User: A histidine near the end of my target, the Enkurin domain of human Enkurin, sits among isoleucines in the site this minibinder covers.

Target: KRNEEIKKAQEDYDRYIQENLKKAAMKRLSDEEREAVLQGLKKNWEEVHKEFQSLSVFIDSIPKKIRKQRLEEEMKQLEHDIGIIEKHKIIYI

Starting binder: SDEEVRELRRELLRLLREYARAAGPREIVLEGPPDASEADPLEDAVAIVRILLQFKRAGLFTLEPSAPEASRDSVEADPSDNGNIVWTFSVAN

Modelled complex:
Amino acid sequence: KRNEEIKKAQEDYDRYIQENLKKAAMKRLSDEEREAVLQGLKKNWEEVHKEFQSLSVFIDSIPKKIRKQRLEEEMKQLEHDIGIIEKHKIIYI
Amino acid sequence: SDEEVRELRRELLRLLREYARAAGPREIVLEGPPDASEADPLEDAVAIVRILLQFKRAGLFTLEPSAPEASRDSVEADPSDNGNIVWTFSVAN
């Protein structure tokens, strides 16, 4: 019983050590790189939004409705992507 | 669902191989809360690698291999020092 507790503690420590060695060997995405990705995503969002606004004055056809829906979906995807990058301040890759 | 997880794993491994072919990283490591299922960090990992690959192709940054080649594809979940779970997703080359 106590031997099992000691063995488990040693295994936990070994895992902790291996985890830290992996992190030290991996390249962390720099704050500059992360911010550049965020700005690129936000710029892409602004470009799609601008195109979306150029269509919204008068929708008189099925192709225009489909294009507007596609732009909406693209903006939602970009918003999601921005959220993912903002959520993960530290990324090892 | 289990099918969703399998599809997400397949997509992540495809994306990481695309990175690796360009002399980029072969794994991604993310931290998540201790009660999260694999699907949550897996979804985020897919999004992050897709986003980074997009901007790497656009010349935003260059990537160097960060770790030795793995002998097989793997998914690991390890405890961290702050109580979170560290998820490591790796591809073999």
């Amino acid at each position: 019983k106590r031997n099992e507790e000691i063995k488990k503690a040693q295994e936990d420590y070994d895992r902790y050590i291996q985890e830290n060695l992996k992190k030290a060997a991996m390249k962390r995405l720099s704050d500059e790189e992360r911010e550049a990705v965020l700005q690129g995503l936000k710029k892409n969002w602004e470009e799609v939004h601008k195109e979306f606004q150029s269509l919204s004055v008068f929708i008189d056809s099925i192709p225009k409705k489909i294009r507007k829906q596609r732009l909406e979906e693209e903006m939602k995807q970009l918003e999601h992507d921005i959220g993912i990058i903002e959520k993960h301040k530290i990324i090892y890759i | 669902s289990d099918e969703e997880v399998r599809e997400l794993r397949r997509e992540l491994l495809r994306l990481l191989r695309e990175y690796a072919r360009a002399a980029g990283p072969r794994e991604i490591v993310l931290e998540g809360p201790p009660d999260a299922s694999e699907a949550d960090p897996l979804e985020d990992a897919v999004a992050i690698v897709r986003i980074l690959l997009q901007f790497k192709r656009a010349g935003l940054f260059t990537l160097e291999p960060s770790a030795p080649e793995a002998s097989r594809d793997s998914v690991e979940a390890d405890p961290s020092d702050n109580g979170n779970i560290v998820w490591t997703f790796s591809v073999a080359n």

How do they meet?

Expert: That histidine, H88, faces the binder's second helix and first strand, and the strand pairs with the backbone of target Y92. The structures and binding effects here are all computed, not measured.

User: F to T at position 55, D to F at 81 and V to R at 86: keep or toss, binding-wise?

Expert: Either; predicted binding is about the same, so the start remains the current lead. Binder F55, on the second helix, covers target V37, G40 and L41, while the smaller threonine reaches only V37. The other changed residues hardly engage the target. New contacts elsewhere may offset the loss.

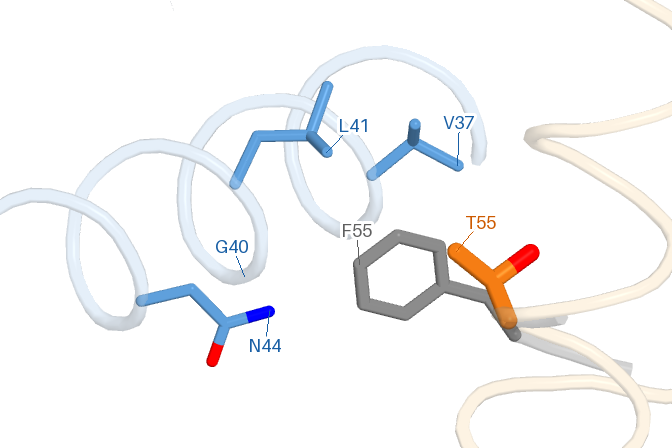
F to T at position 55, with the old side chain gray, the new one orange, and target V37, G40, L41 and N44 blue. Here and below, any dashes link polar atoms that lie close in one sampled model; some don't hold up in repeat predictions, and the text doesn't count them.

User: I might order I to Y at position 28, F to M at 55 and S to M at 66. Does that variant bind better or worse?

Expert: Far worse, by prediction. Binder Y28 still meets target I93 and M66 adds target K22, but M55 loses target G40 and L41, and the binder shifts. Extra bulk at 28 and 66 could contribute, though no single change can be blamed.

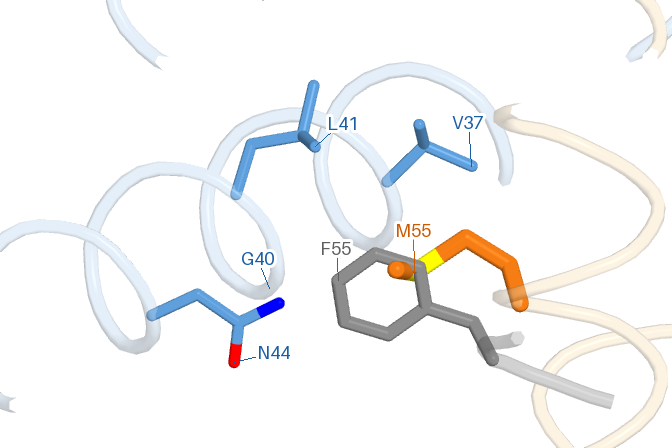
F to M at position 55, beside target V37, G40, L41 and N44.

User: Suppose it had F to Y at position 55, D to K at 81 and V to R at 86. Would it bind more poorly?

Expert: No, it is modelled as about as good. Tyrosine preserves the ring's contacts and adds hydrogen bonds to target N44 and the G40 and L41 backbone. Binder R86, however, brings positive charge near target K22, possibly cancelling a benefit. Binder K81 makes no lasting contact.

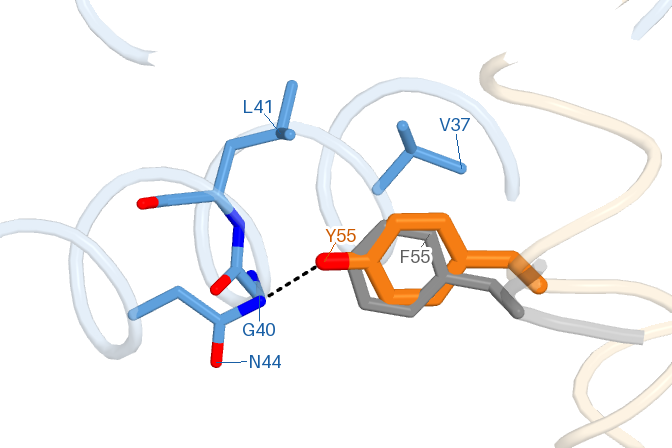
F to Y at position 55, beside target V37, G40, L41 and N44.

User: V to S at position 29: keep or toss?

Expert: Keep; predicted binding improves slightly, making this the current lead. This strand residue bonds to target Y92 through its backbone, which serine does too. It gives up target M26, while binder D44 gains target I84. Those contacts don't clearly explain the improvement.

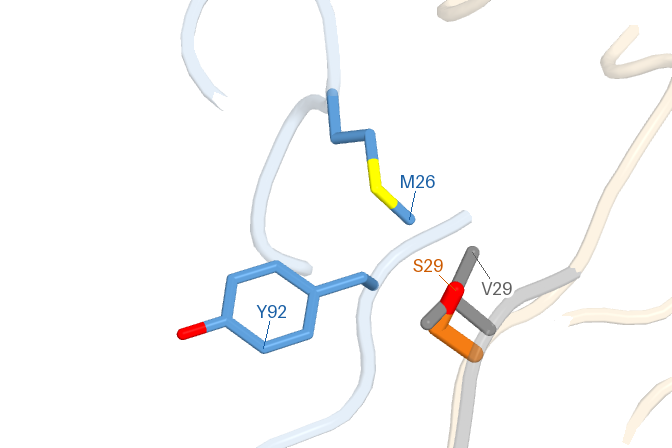
V to S at position 29, with target M26 and Y92.

User: If I order L to I at position 52, should I expect better or worse binding?

Expert: Neither; the prediction is about level. On the second helix, leucine rests against target I93, and isoleucine also reaches target L29. Both seem suited to this hydrophobic patch, and leucine stays.

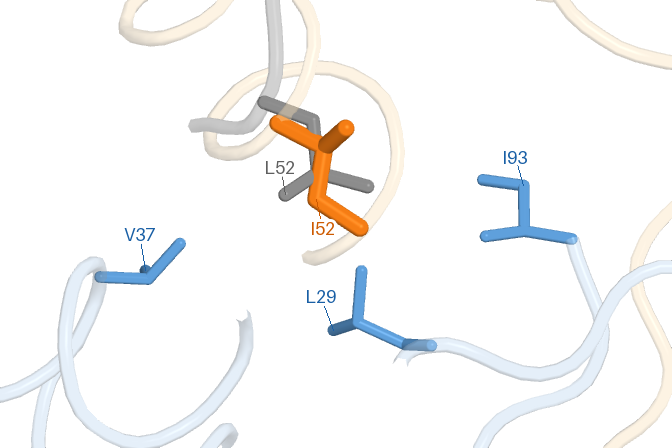
L to I at position 52, with target L29, V37 and I93.

User: Would I to L at position 28 make a poorer binder?

Expert: No, it is expected to do about as well. Isoleucine on the first strand touches target I91 and I93, while leucine holds only I93. Salt bridges to target K22 and K23 also rearrange, without a net advantage.

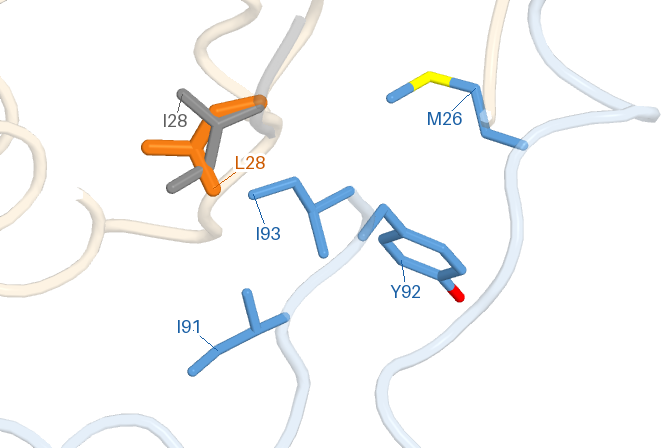
I to L at position 28, with target M26, I91, Y92 and I93.

User: D to Y at position 44, T to L at 62 and S to W at 66: keep or toss?

Expert: Toss; predicted binding is far worse, and the binder cannot be placed reliably. In the current lead, D44 forms a salt bridge with target K87 and a hydrogen bond to H88. Binder S66 bonds to the backbone of target I93, while T62 only grazes target E33. Replacing small polar groups with large rings plausibly spoils the fit, but the effects can't be separated.

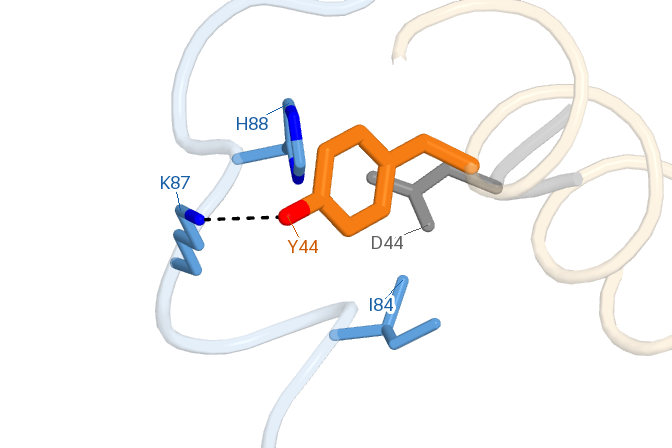
D to Y at position 44, with target I84, K87 and H88.

User: I'm considering L to V at position 60. Better or worse than the current lead?

Expert: Slightly better in the prediction, so it is carried forward. The loop leucine has no stable partner here, whereas valine settles against target A36. A compact hydrophobic group may sit more easily on that helix surface.

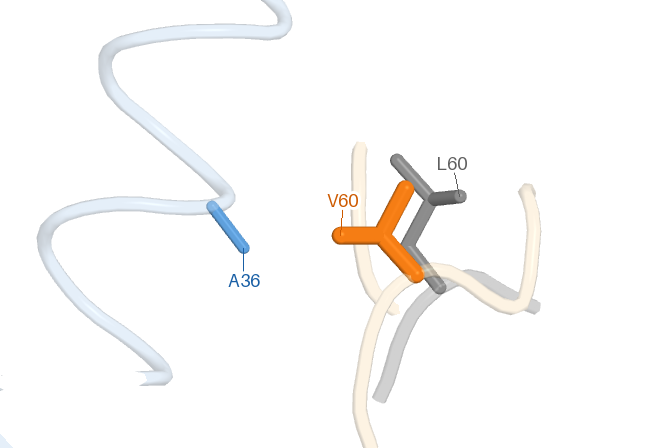
L to V at position 60, next to target A36.

User: Suppose I to V at position 51 were present. Would binding suffer?

Expert: No, computed binding holds about steady. Valine, one carbon smaller, keeps this helix position against target L41 and D81 but loses I85, a contact that appears dispensable. The current lead stands.

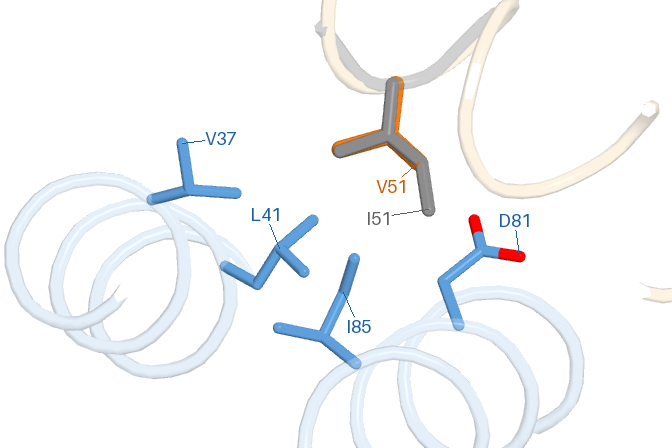
I to V at position 51, among target V37, L41, D81 and I85.

User: I to S at position 51: keep or toss?

Expert: Either; predicted binding hardly moves. Small, polar serine only brushes target L41, D81 and I85, where isoleucine sits snugly. Binder E27 and S29 pick up target M26, which may compensate. Serine isn't adopted.

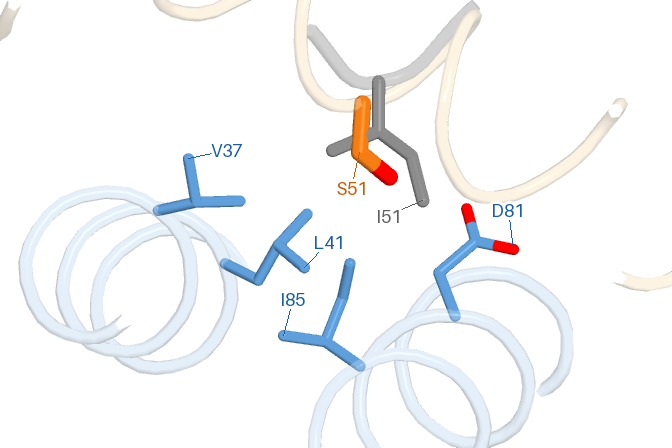
I to S at position 51, among target V37, L41, D81 and I85.

User: Would a variant with R to H at position 50 bind better or worse?

Expert: Neither, as modelled, so arginine stays. The shorter, mostly neutral histidine loses the salt bridge from the second helix to target D81. That bridge may count for little, or new contacts with target M26 may mask its loss.

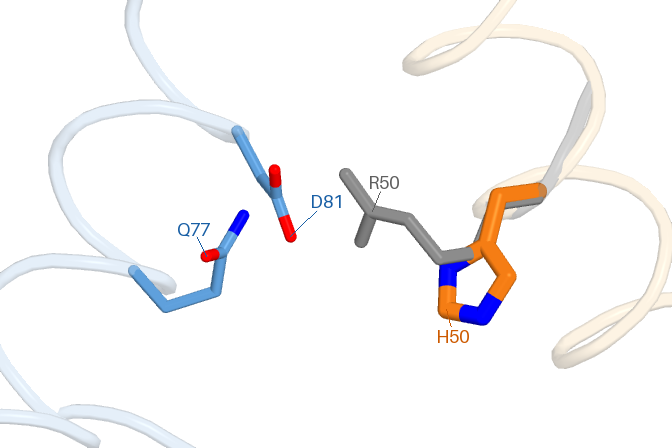
R to H at position 50, with target Q77 and D81.

User: Suppose E to S at position 27, L to I at 30 and I to V at 51 came together. A poorer binder?

Expert: No, a better one by prediction, and it becomes the current lead. On the first strand, position 27 still only skims the target, and I30 meets target H88 and I91 as leucine does. Binder V51 again loses target I85. Farther away, binder S66 gains a hydrogen bond to the backbone of target A25, and P68 meets target L21 and K22. Since V51 alone is neutral, the gain probably involves the strand changes or the combination.

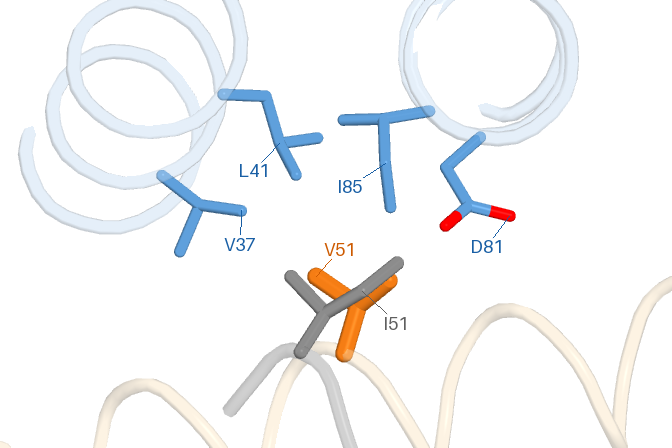
I to V at position 51, with target V37, L41, D81 and I85.

User: I to L at position 28, on this background: keep or toss?

Expert: Either; expected binding is again about unchanged, and isoleucine stays. Leucine trades target I91 for I93, apparently an even exchange of hydrophobic partners.

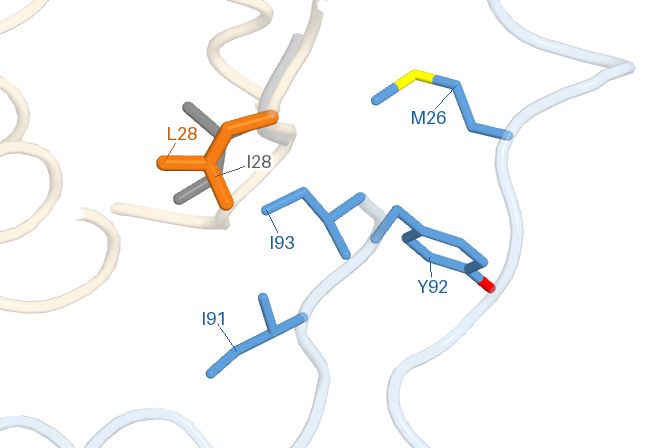
I to L at position 28, beside target M26, I91, Y92 and I93.

User: What about ordering D to E at position 40, F to I at 61 and D to H at 78? Better or worse?

Expert: Neither; it is predicted to roughly match the current lead, which stands. The longer binder E40 reaches target K87 for a salt bridge, and loop residue I61 keeps phenylalanine's contacts with target E33 and V37. Binder H78 exchanges a salt bridge to target K23 for contact with R15 and a hydrogen bond to E19. Gains and losses may balance.

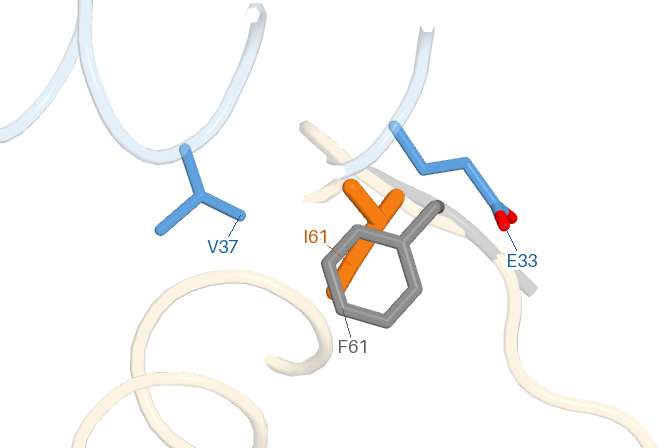
F to I at position 61, with target E33 and V37.

User: With P to V at position 68, would binding be poorer?

Expert: No, about as good in the model, so proline stays. Both residues lie against target L21 and K22, suggesting that either small nonpolar side chain serves this loop.

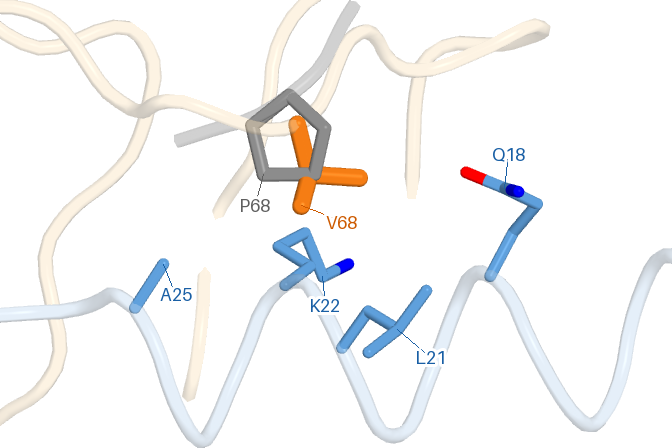
P to V at position 68, with target Q18, L21, K22 and A25.

User: Which design comes out best, and what does this target want?

Expert: The best is: SDEEVRELRRELLRLLREYARAAGPRSISIEGPPDASEADPLEDAVAIVRVLLQFKRAGVFTLEPSAPEASRDSVEADPSDNGNIVWTFSVAN

It carries S27, S29, I30, V51 and V60, and its predicted binding is far better than the start's.

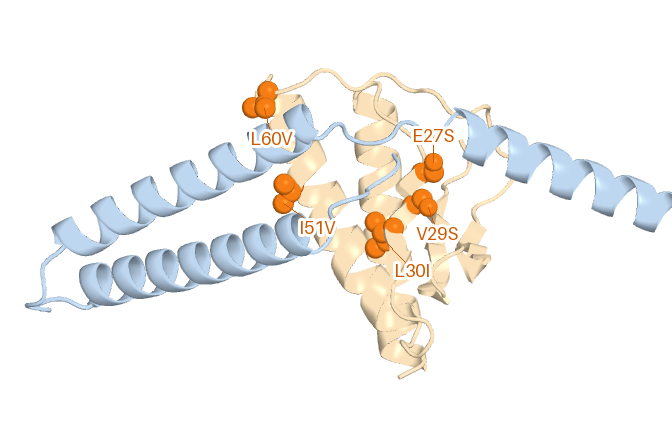
The final complex, with the target pale blue, the binder pale orange and side chains that differ from the start as orange spheres.

The predictions favor a strand paired with target Y92, with serine at binder position 29 and aliphatic residues at 28 and 30 against target I91. On the binder's second helix, they favor keeping aspartate at 44 for target K87 and H88, nonpolar residues at 47, 48 and 52 for the target's isoleucines, and a ring at 55 to span target V37, G40 and L41, though no variant isolates the value of that aspartate or ring. Valine is slightly preferred at 60, although its contact with target A36 doesn't persist in the best design.

Binder positions 50 and 51 tolerate smaller side chains, and extra polar contacts don't reliably help. The predictions argue most against the combinations that put bulk at 66 alongside tyrosine at 28 or 44.